The target was a Fido domain-containing protein.

Target sequence: MKIVTLRQILILHELEIKNRGGSSGIRDAGMLKSAVGRPFATFAGEDLYPDVYSKAAALVQSIVKNYPFVDGNKRTAFASAVIFLKLNGYLLEVSQRAVVGFMLRVTNINLSVDEISSWIRKHSKKLEARSW

Starting minibinder sequence: MTLKEYKEELERLDAREILALSDEEMDEFLSRVGEKLKEIAVAEGKVTEDATVTHKYYREELLATITFADENVIPVPLIFEEDGNLVVTVLV

This is the structural model for those sequences.
């Protein structure tokens, strides 16, 4: 399973601030590190989030809920999930309007990882293997 | 050609060959990609012809950014994987 690193997420956040505005900066670095690690959490030797969609959903939920940045938490969370899925051979494609609406629901009505995962799966497809 | 089609074309490239480029060759590669992205974005009405195009390569993070800006900034991160996978994303 390929990952989006903490340092890559920091760069993505800087880009989101440049694109959409807001204050730069990390509000809580410990909460950021915790959010980045959450997709790979285990209990009794088993992954809490076993598939690519549940891992992406855990990443989204954790960045939004942990609120590690001053601004741009929702935008950074979604961008990170898109890239995580693409690294693992999945394409998440939705309109900008659908993304905004969904990410507001994640925040405002406390969507579970399972609900986020279902939405991600619905809007994603597996990419064909590349020929080298 | 659309932005989606060009992103897919870029993603067919072998990231290992790109990562093997010298700093100067990488700079030239990112410059050419940036100008093509701008050309397409202008044709799609997302930026004006006066938009500036810049790039930055983060060697240790295996990541580059291409940004074109006029009234709106549109960043395009590229992630290069050592197994040859190249991921291109347009952030809007």
């Amino acid at each position: 399973m390929k990952i989006v690193t903490l340092r890559q997420i920091l760069i993505l956040h800087e880009l989101e601030i440049k694109n959409r505005g807001g204050s730069s900066g990390i509000r809580d670095a410990g909460m950021l590190k915790s959010a980045v690690g959450r997709p790979f959490a285990t209990f009794a030797g088993e992954d809490l989030y076993p598939d690519v969609y549940s891992k992406a959903a855990a990443l989204v939920q954790s960045i939004v809920k942990n609120y590690p940045f001053v601004d741009g938490n929702k935008r950074t969370a979604f961008a990170s999930a898109v890239i995580f899925l693409k690294l693992n051979g999945y394409l998440l494609e939705v309109s900008q309007r659908a993304v905004v609406g969904f990410m507001l629901r994640v925040t405002n009505i406390n969507l579970s990882v399972d609900e986020i995962s279902s939405w991600i799966r619905k809007h994603s497809k597996k990419l064909e293997a590349r020929s080298w | 050609m659309t932005l989606k089609e060009y992103k897919e074309e870029l993603e067919r490239l072998d990231a290992r060959e790109i990562l093997a480029l010298s700093d100067e060759e990488m700079d030239e590669f990112l410059s050419r990609v940036g100008e093509k992205l701008k050309e397409i974005a202008v044709a799609e009405g997302k930026v004006t012809e006066d938009a500036t195009v810049t790039h930055k390569y983060y060697r240790e993070e295996l990541l580059a950014t291409i940004t074109f800006a006029d009234e709106n900034v549109i960043p395009v991160p590229l992630i290069f994987e050592e197994d040859g996978n190249l991921v291109v994303t347009v952030l809007v």

All structures and changes in binding were computed predictions, not laboratory measurements.

## Variant 1: L63D

Binder Leu63, on strand 2, rested against target Gln8 and Ile11. What L63D did was sharply reduce predicted binding. No reliable complex emerged, probably because a carboxylate was poorly suited to covering the nonpolar Ile11.

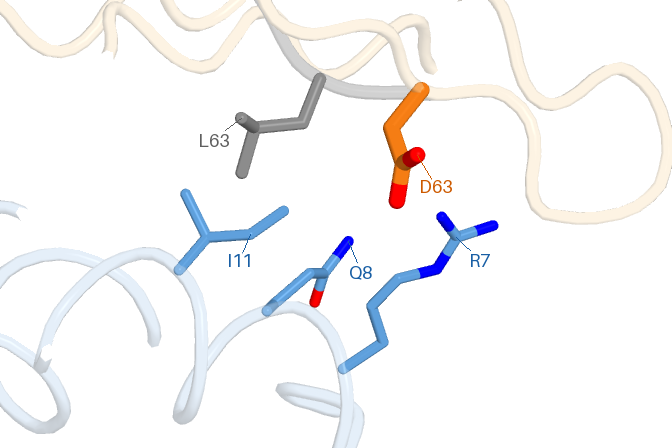
L63D is shown with the old side chain in gray, the new one in orange, and target Arg7, Gln8 and Ile11 in blue. Each close-up shows one of several predicted models, with close polar atoms joined by dashes; only those that persist from model to model count as bonds in the text.

## Variant 2: E81I

Binder Glu81, on strand 3, formed a salt bridge with target Lys2 and touched Leu87. Introduced into the incumbent, still the starting design, E81I produced a large loss in predicted binding. The binder's placement became uncertain, perhaps because isoleucine could not pair with the lysine's charge.

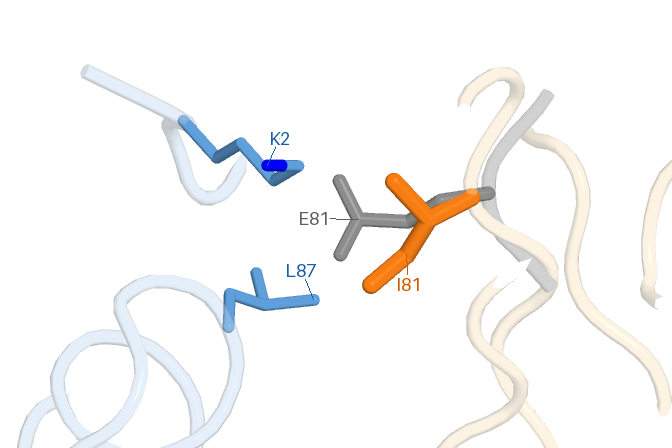
E81I is shown beside target Lys2 and Leu87.

## Variant 3: E11F

Binder Glu11, in helix 1, made a salt bridge with target Lys86 and a backbone hydrogen bond with Arg130. The E11F variant was expected to bind far more weakly than the incumbent. It had no dependable pose, suggesting that an aromatic ring could not replace these polar links.

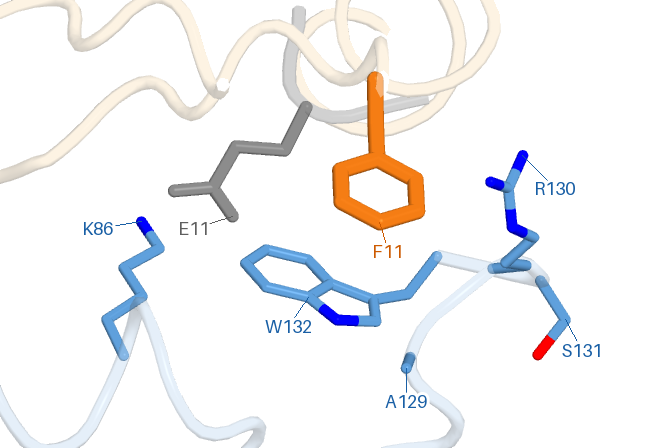
E11F is shown with target Lys86, Ala129, Arg130, Ser131 and Trp132.

## Variant 4: D14L and E61S

Two binder loop residues changed: Asp14, which touched target Trp132, and Glu61, which paired with target Arg7, contacted Ile11 and made a backbone hydrogen bond with Gln8. With D14L and E61S, predicted affinity fell steeply. The complex was poorly defined. Removing the salt bridge was a plausible cause, but neither mutation was tested alone.

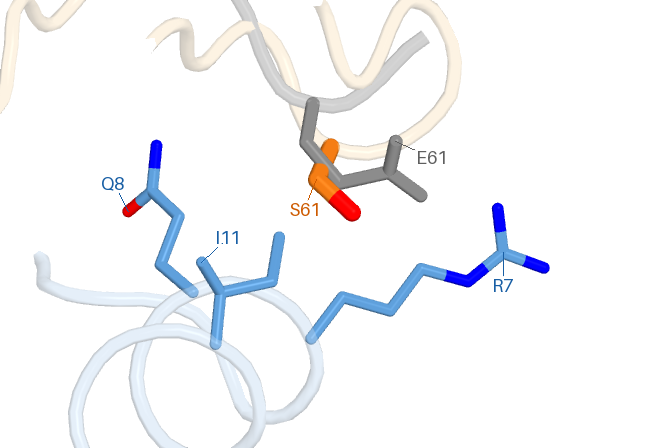
E61S is shown near target Arg7, Gln8 and Ile11.

## Variant 5: T89Q

Binder Thr89, on strand 4, lay against target Ile83. For predicted binding, T89Q was inconsequential, and it was not retained. Glutamine kept that contact and also reached target Val82, suggesting room for a longer side chain but little reward for it.

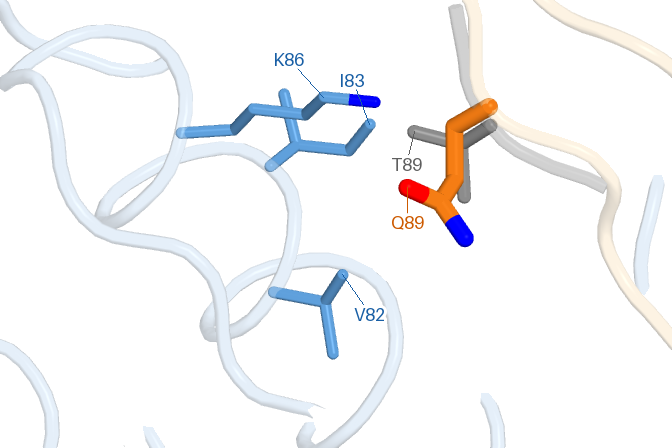
T89Q is shown with target Val82, Ile83 and Lys86.

## Variant 6: P77S and E81D

On binder strand 3, Pro77 contacted target Leu12, while Glu81 engaged target Lys2 and Leu87. Once P77S and E81D were made, the binder was predicted to grip more loosely than the incumbent. Ser77 only grazed target Ile83, and Asp81 kept the salt bridge but left Leu87. Binder Leu91 gained target Leu12, while binder Glu11 lost its bond to target Arg130. Thinner nonpolar packing may have mattered, although the two effects could not be separated.

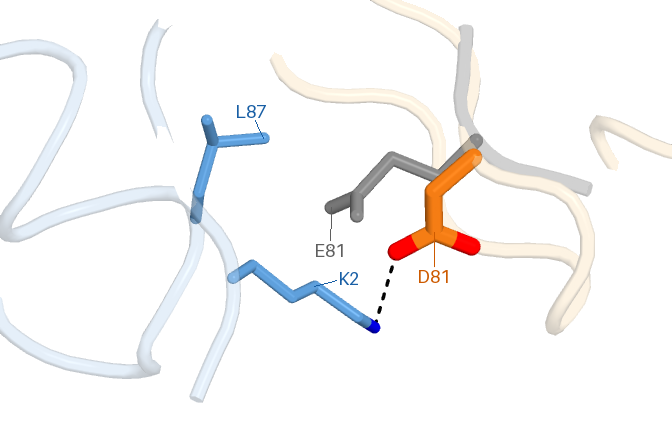
E81D is shown beside target Lys2 and Leu87.

## Variant 7: V92P

The binder's terminal Val92 made a backbone hydrogen bond with target Arg20. V92P boosted predicted binding, and this variant became the incumbent. Proline preserved the bond and added contact with target Phe78, although binder Pro75 left target Asn19. Its ring probably supplied nonpolar packing while restraining the chain end.

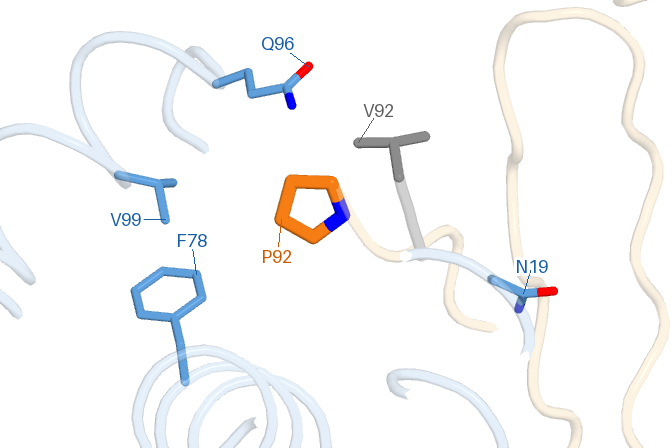
V92P is shown with target Asn19, Phe78, Gln96 and Val99.

## Variant 8: E81D

Binder Glu81, the partner of target Lys2 and Leu87, was now shortened on its own. Introduced into the new incumbent, E81D produced a large loss in computed binding. Aspartate again kept the salt bridge but not Leu87. Packing shifted along strand 3, and binder Glu60 lost its salt bridge with target Arg7. Reaching Lys2 with a shorter side chain may have strained the wider interface.

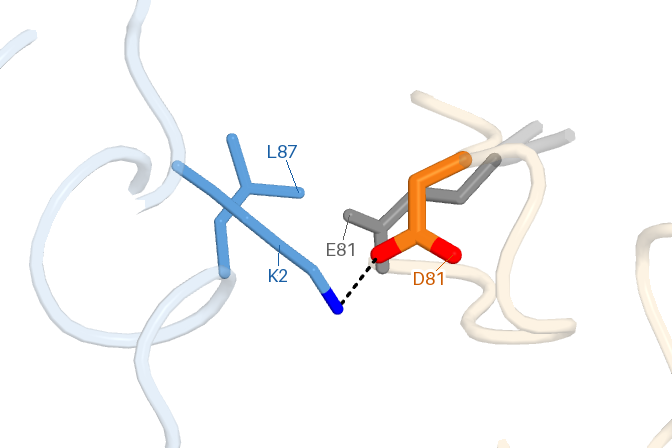
E81D is shown with target Lys2 and Leu87.

## Variant 9: F68V

Binder Phe68, on strand 2, had no consistent contact with the target. The F68V variant was predicted to bind more strongly than the incumbent and replaced it. Valine made no lasting contact either, but binder Pro92 now reached target Val99. The benefit was presumably indirect, perhaps through an adjustment of the binder's fold.

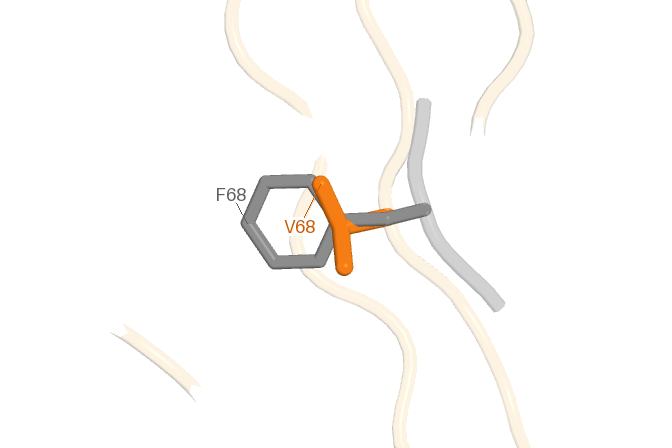
F68V is shown with no target residue close enough to draw.

## Variant 10: T67I and V87W

Binder Thr67, on strand 2, lightly brushed target Leu15 and Asn19, while binder Val87, on strand 4, sat against target Lys86 and Leu87. With T67I and V87W, modelled affinity fell sharply. Ile67 engaged its neighbours more fully, Trp87 kept the same partners, and binder Ile79 gained target Ile83. These contacts did not explain the loss, and neither mutation could be singled out.

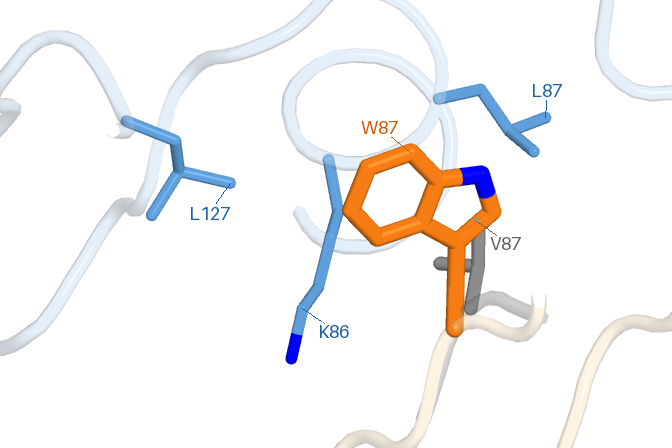
V87W is shown near target Lys86, Leu87 and Leu127.

## Variant 11: V73L

Binder Val73, on strand 3, touched target Asn19. For predicted binding, V73L was neutral, so valine stayed. Leucine also reached target Arg20, but binder Pro75 lost target Leu15, possibly cancelling any benefit.

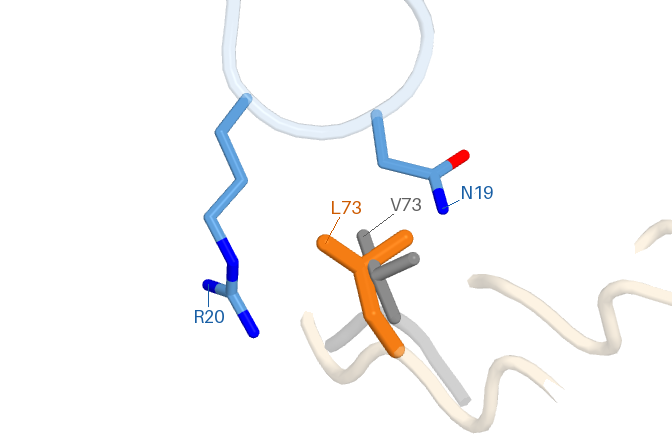
V73L is shown beside target Asn19 and Arg20.

## Variant 12: D83Q

Asp83, in a binder loop, formed a salt bridge with target Lys2. Once D83Q was made, the binder was expected to hold on about as tightly as the incumbent, which was kept. Glutamine scarcely reached Lys2, and binder Glu81 lost target Leu87. The bridge appeared dispensable, perhaps because Glu81 still paired with the same lysine.

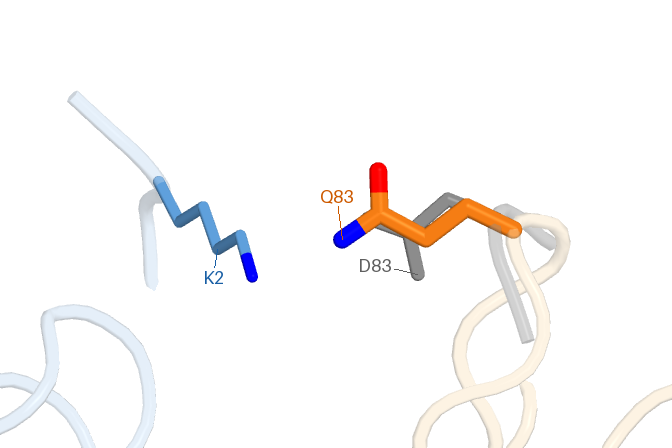
D83Q is shown beside target Lys2.

## Variant 13: K7V and L37K

Binder Lys7, in helix 1, lay near the like-charged target Lys86, whereas binder Leu37, in helix 3, had no regular target partner. Together, K7V and L37K greatly reduced predicted binding. No trustworthy pose was obtained. A charge at position 37 might have disturbed the fold, outweighing any relief of repulsion, but the mutations were not separated.

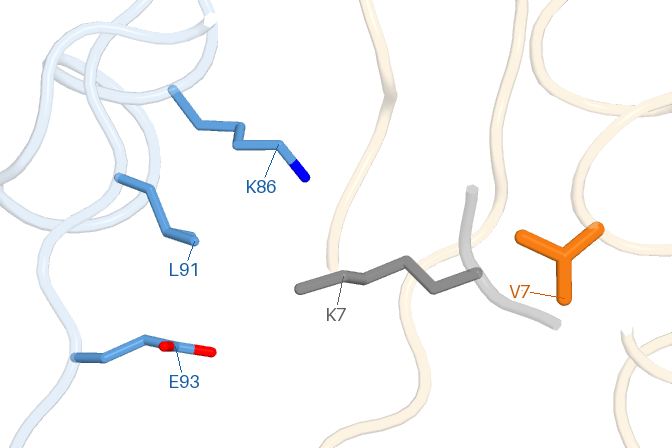
K7V is laid onto the earlier design's pose, with target Lys86, Leu91 and Glu93.

## Variant 14: V73D

Binder Val73, still against target Asn19, was exchanged for an acid. Introduced into the incumbent, V73D produced a severe loss in predicted binding. The binder could not be placed reliably. Since leucine had been tolerated, this position appeared to need a nonpolar side chain more than an exact size.

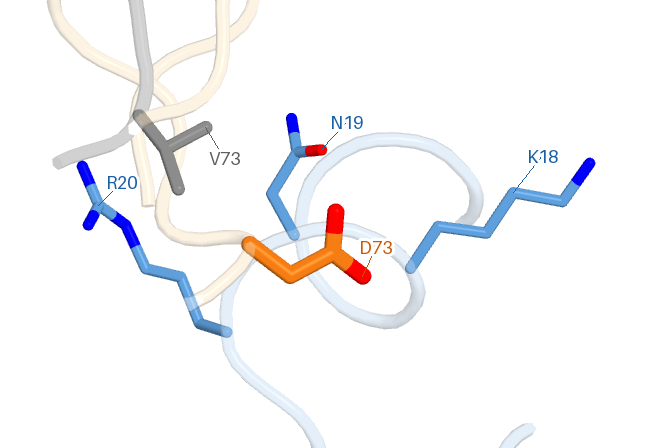
V73D is laid onto the earlier design's pose, with target Lys18, Asn19 and Arg20.

## Variant 15: L63M and P77V

Binder Leu63 contacted target Gln8 and Ile11, and binder Pro77 by now touched target Leu12 and Ile83. The variant with L63M and P77V was expected to bind more strongly than the incumbent, and both mutations were carried forward. Met63 added Leu12 to its partners, while Val77 kept only Ile83. Binder Lys56 gained a salt bridge with target Glu14, while binder Glu81 and Asp83 lost their respective links to target Leu87 and Lys2. The pair may have fitted this nonpolar surface better, though neither could be credited alone.

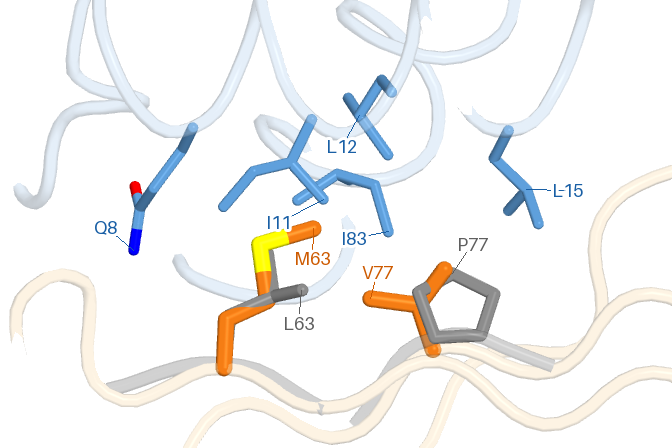
L63M and P77V are shown with target Gln8, Ile11, Leu12, Leu15 and Ile83.

## Variant 16: N85D

Binder Asn85, on strand 4, hydrogen-bonded to target Arg130. With N85D, predicted affinity held steady, and the incumbent remained. Aspartate formed a salt bridge with target Lys2 instead, apparently an even trade of polar contacts.

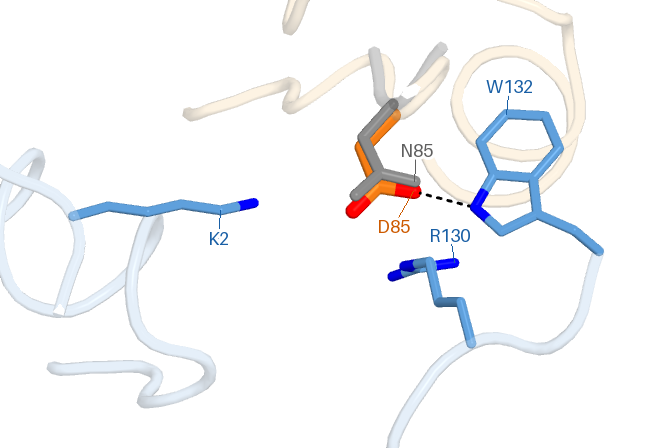
N85D is shown with target Lys2, Arg130 and Trp132.

## Final design and target preferences

The best design carried L63M, F68V, P77V and V92P, and its predicted binding was far better than that of the starting design.

Final sequence: MTLKEYKEELERLDAREILALSDEEMDEFLSRVGEKLKEIAVAEGKVTEDATVTHKYYREELMATITVADENVIPVVLIFEEDGNLVVTVLP

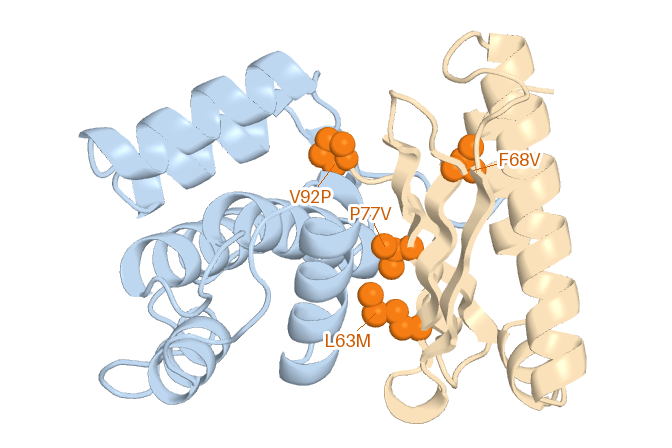
The final complex is shown with the target in pale blue, the binder in pale orange, and side chains that differ from the start as orange spheres.

The predictions favored nonpolar side chains against the target's helices: binder Met63 at target Ile11 and Leu12, Val77 at Ile83, valine or leucine at position 73 beside Asn19, and Pro92 at Phe78 and Val99. Away from direct contact, they preferred valine to phenylalanine at binder position 68.

Around this surface, they favored binder acids facing target bases, notably Glu11 with Lys86 and Glu81 with Lys2, where even aspartate fell short. Binder Glu61 with target Arg7 probably contributed too, while binder positions 83, 85 and 89 tolerated the polar replacements tried.

The predictions argued against aspartate at binder positions 63 and 73, and against nonpolar replacements for Glu11 and Glu81. The pairs D14L/E61S, P77S/E81D, T67I/V87W and K7V/L37K were also disfavored, and added contacts alone did not guarantee better predicted binding.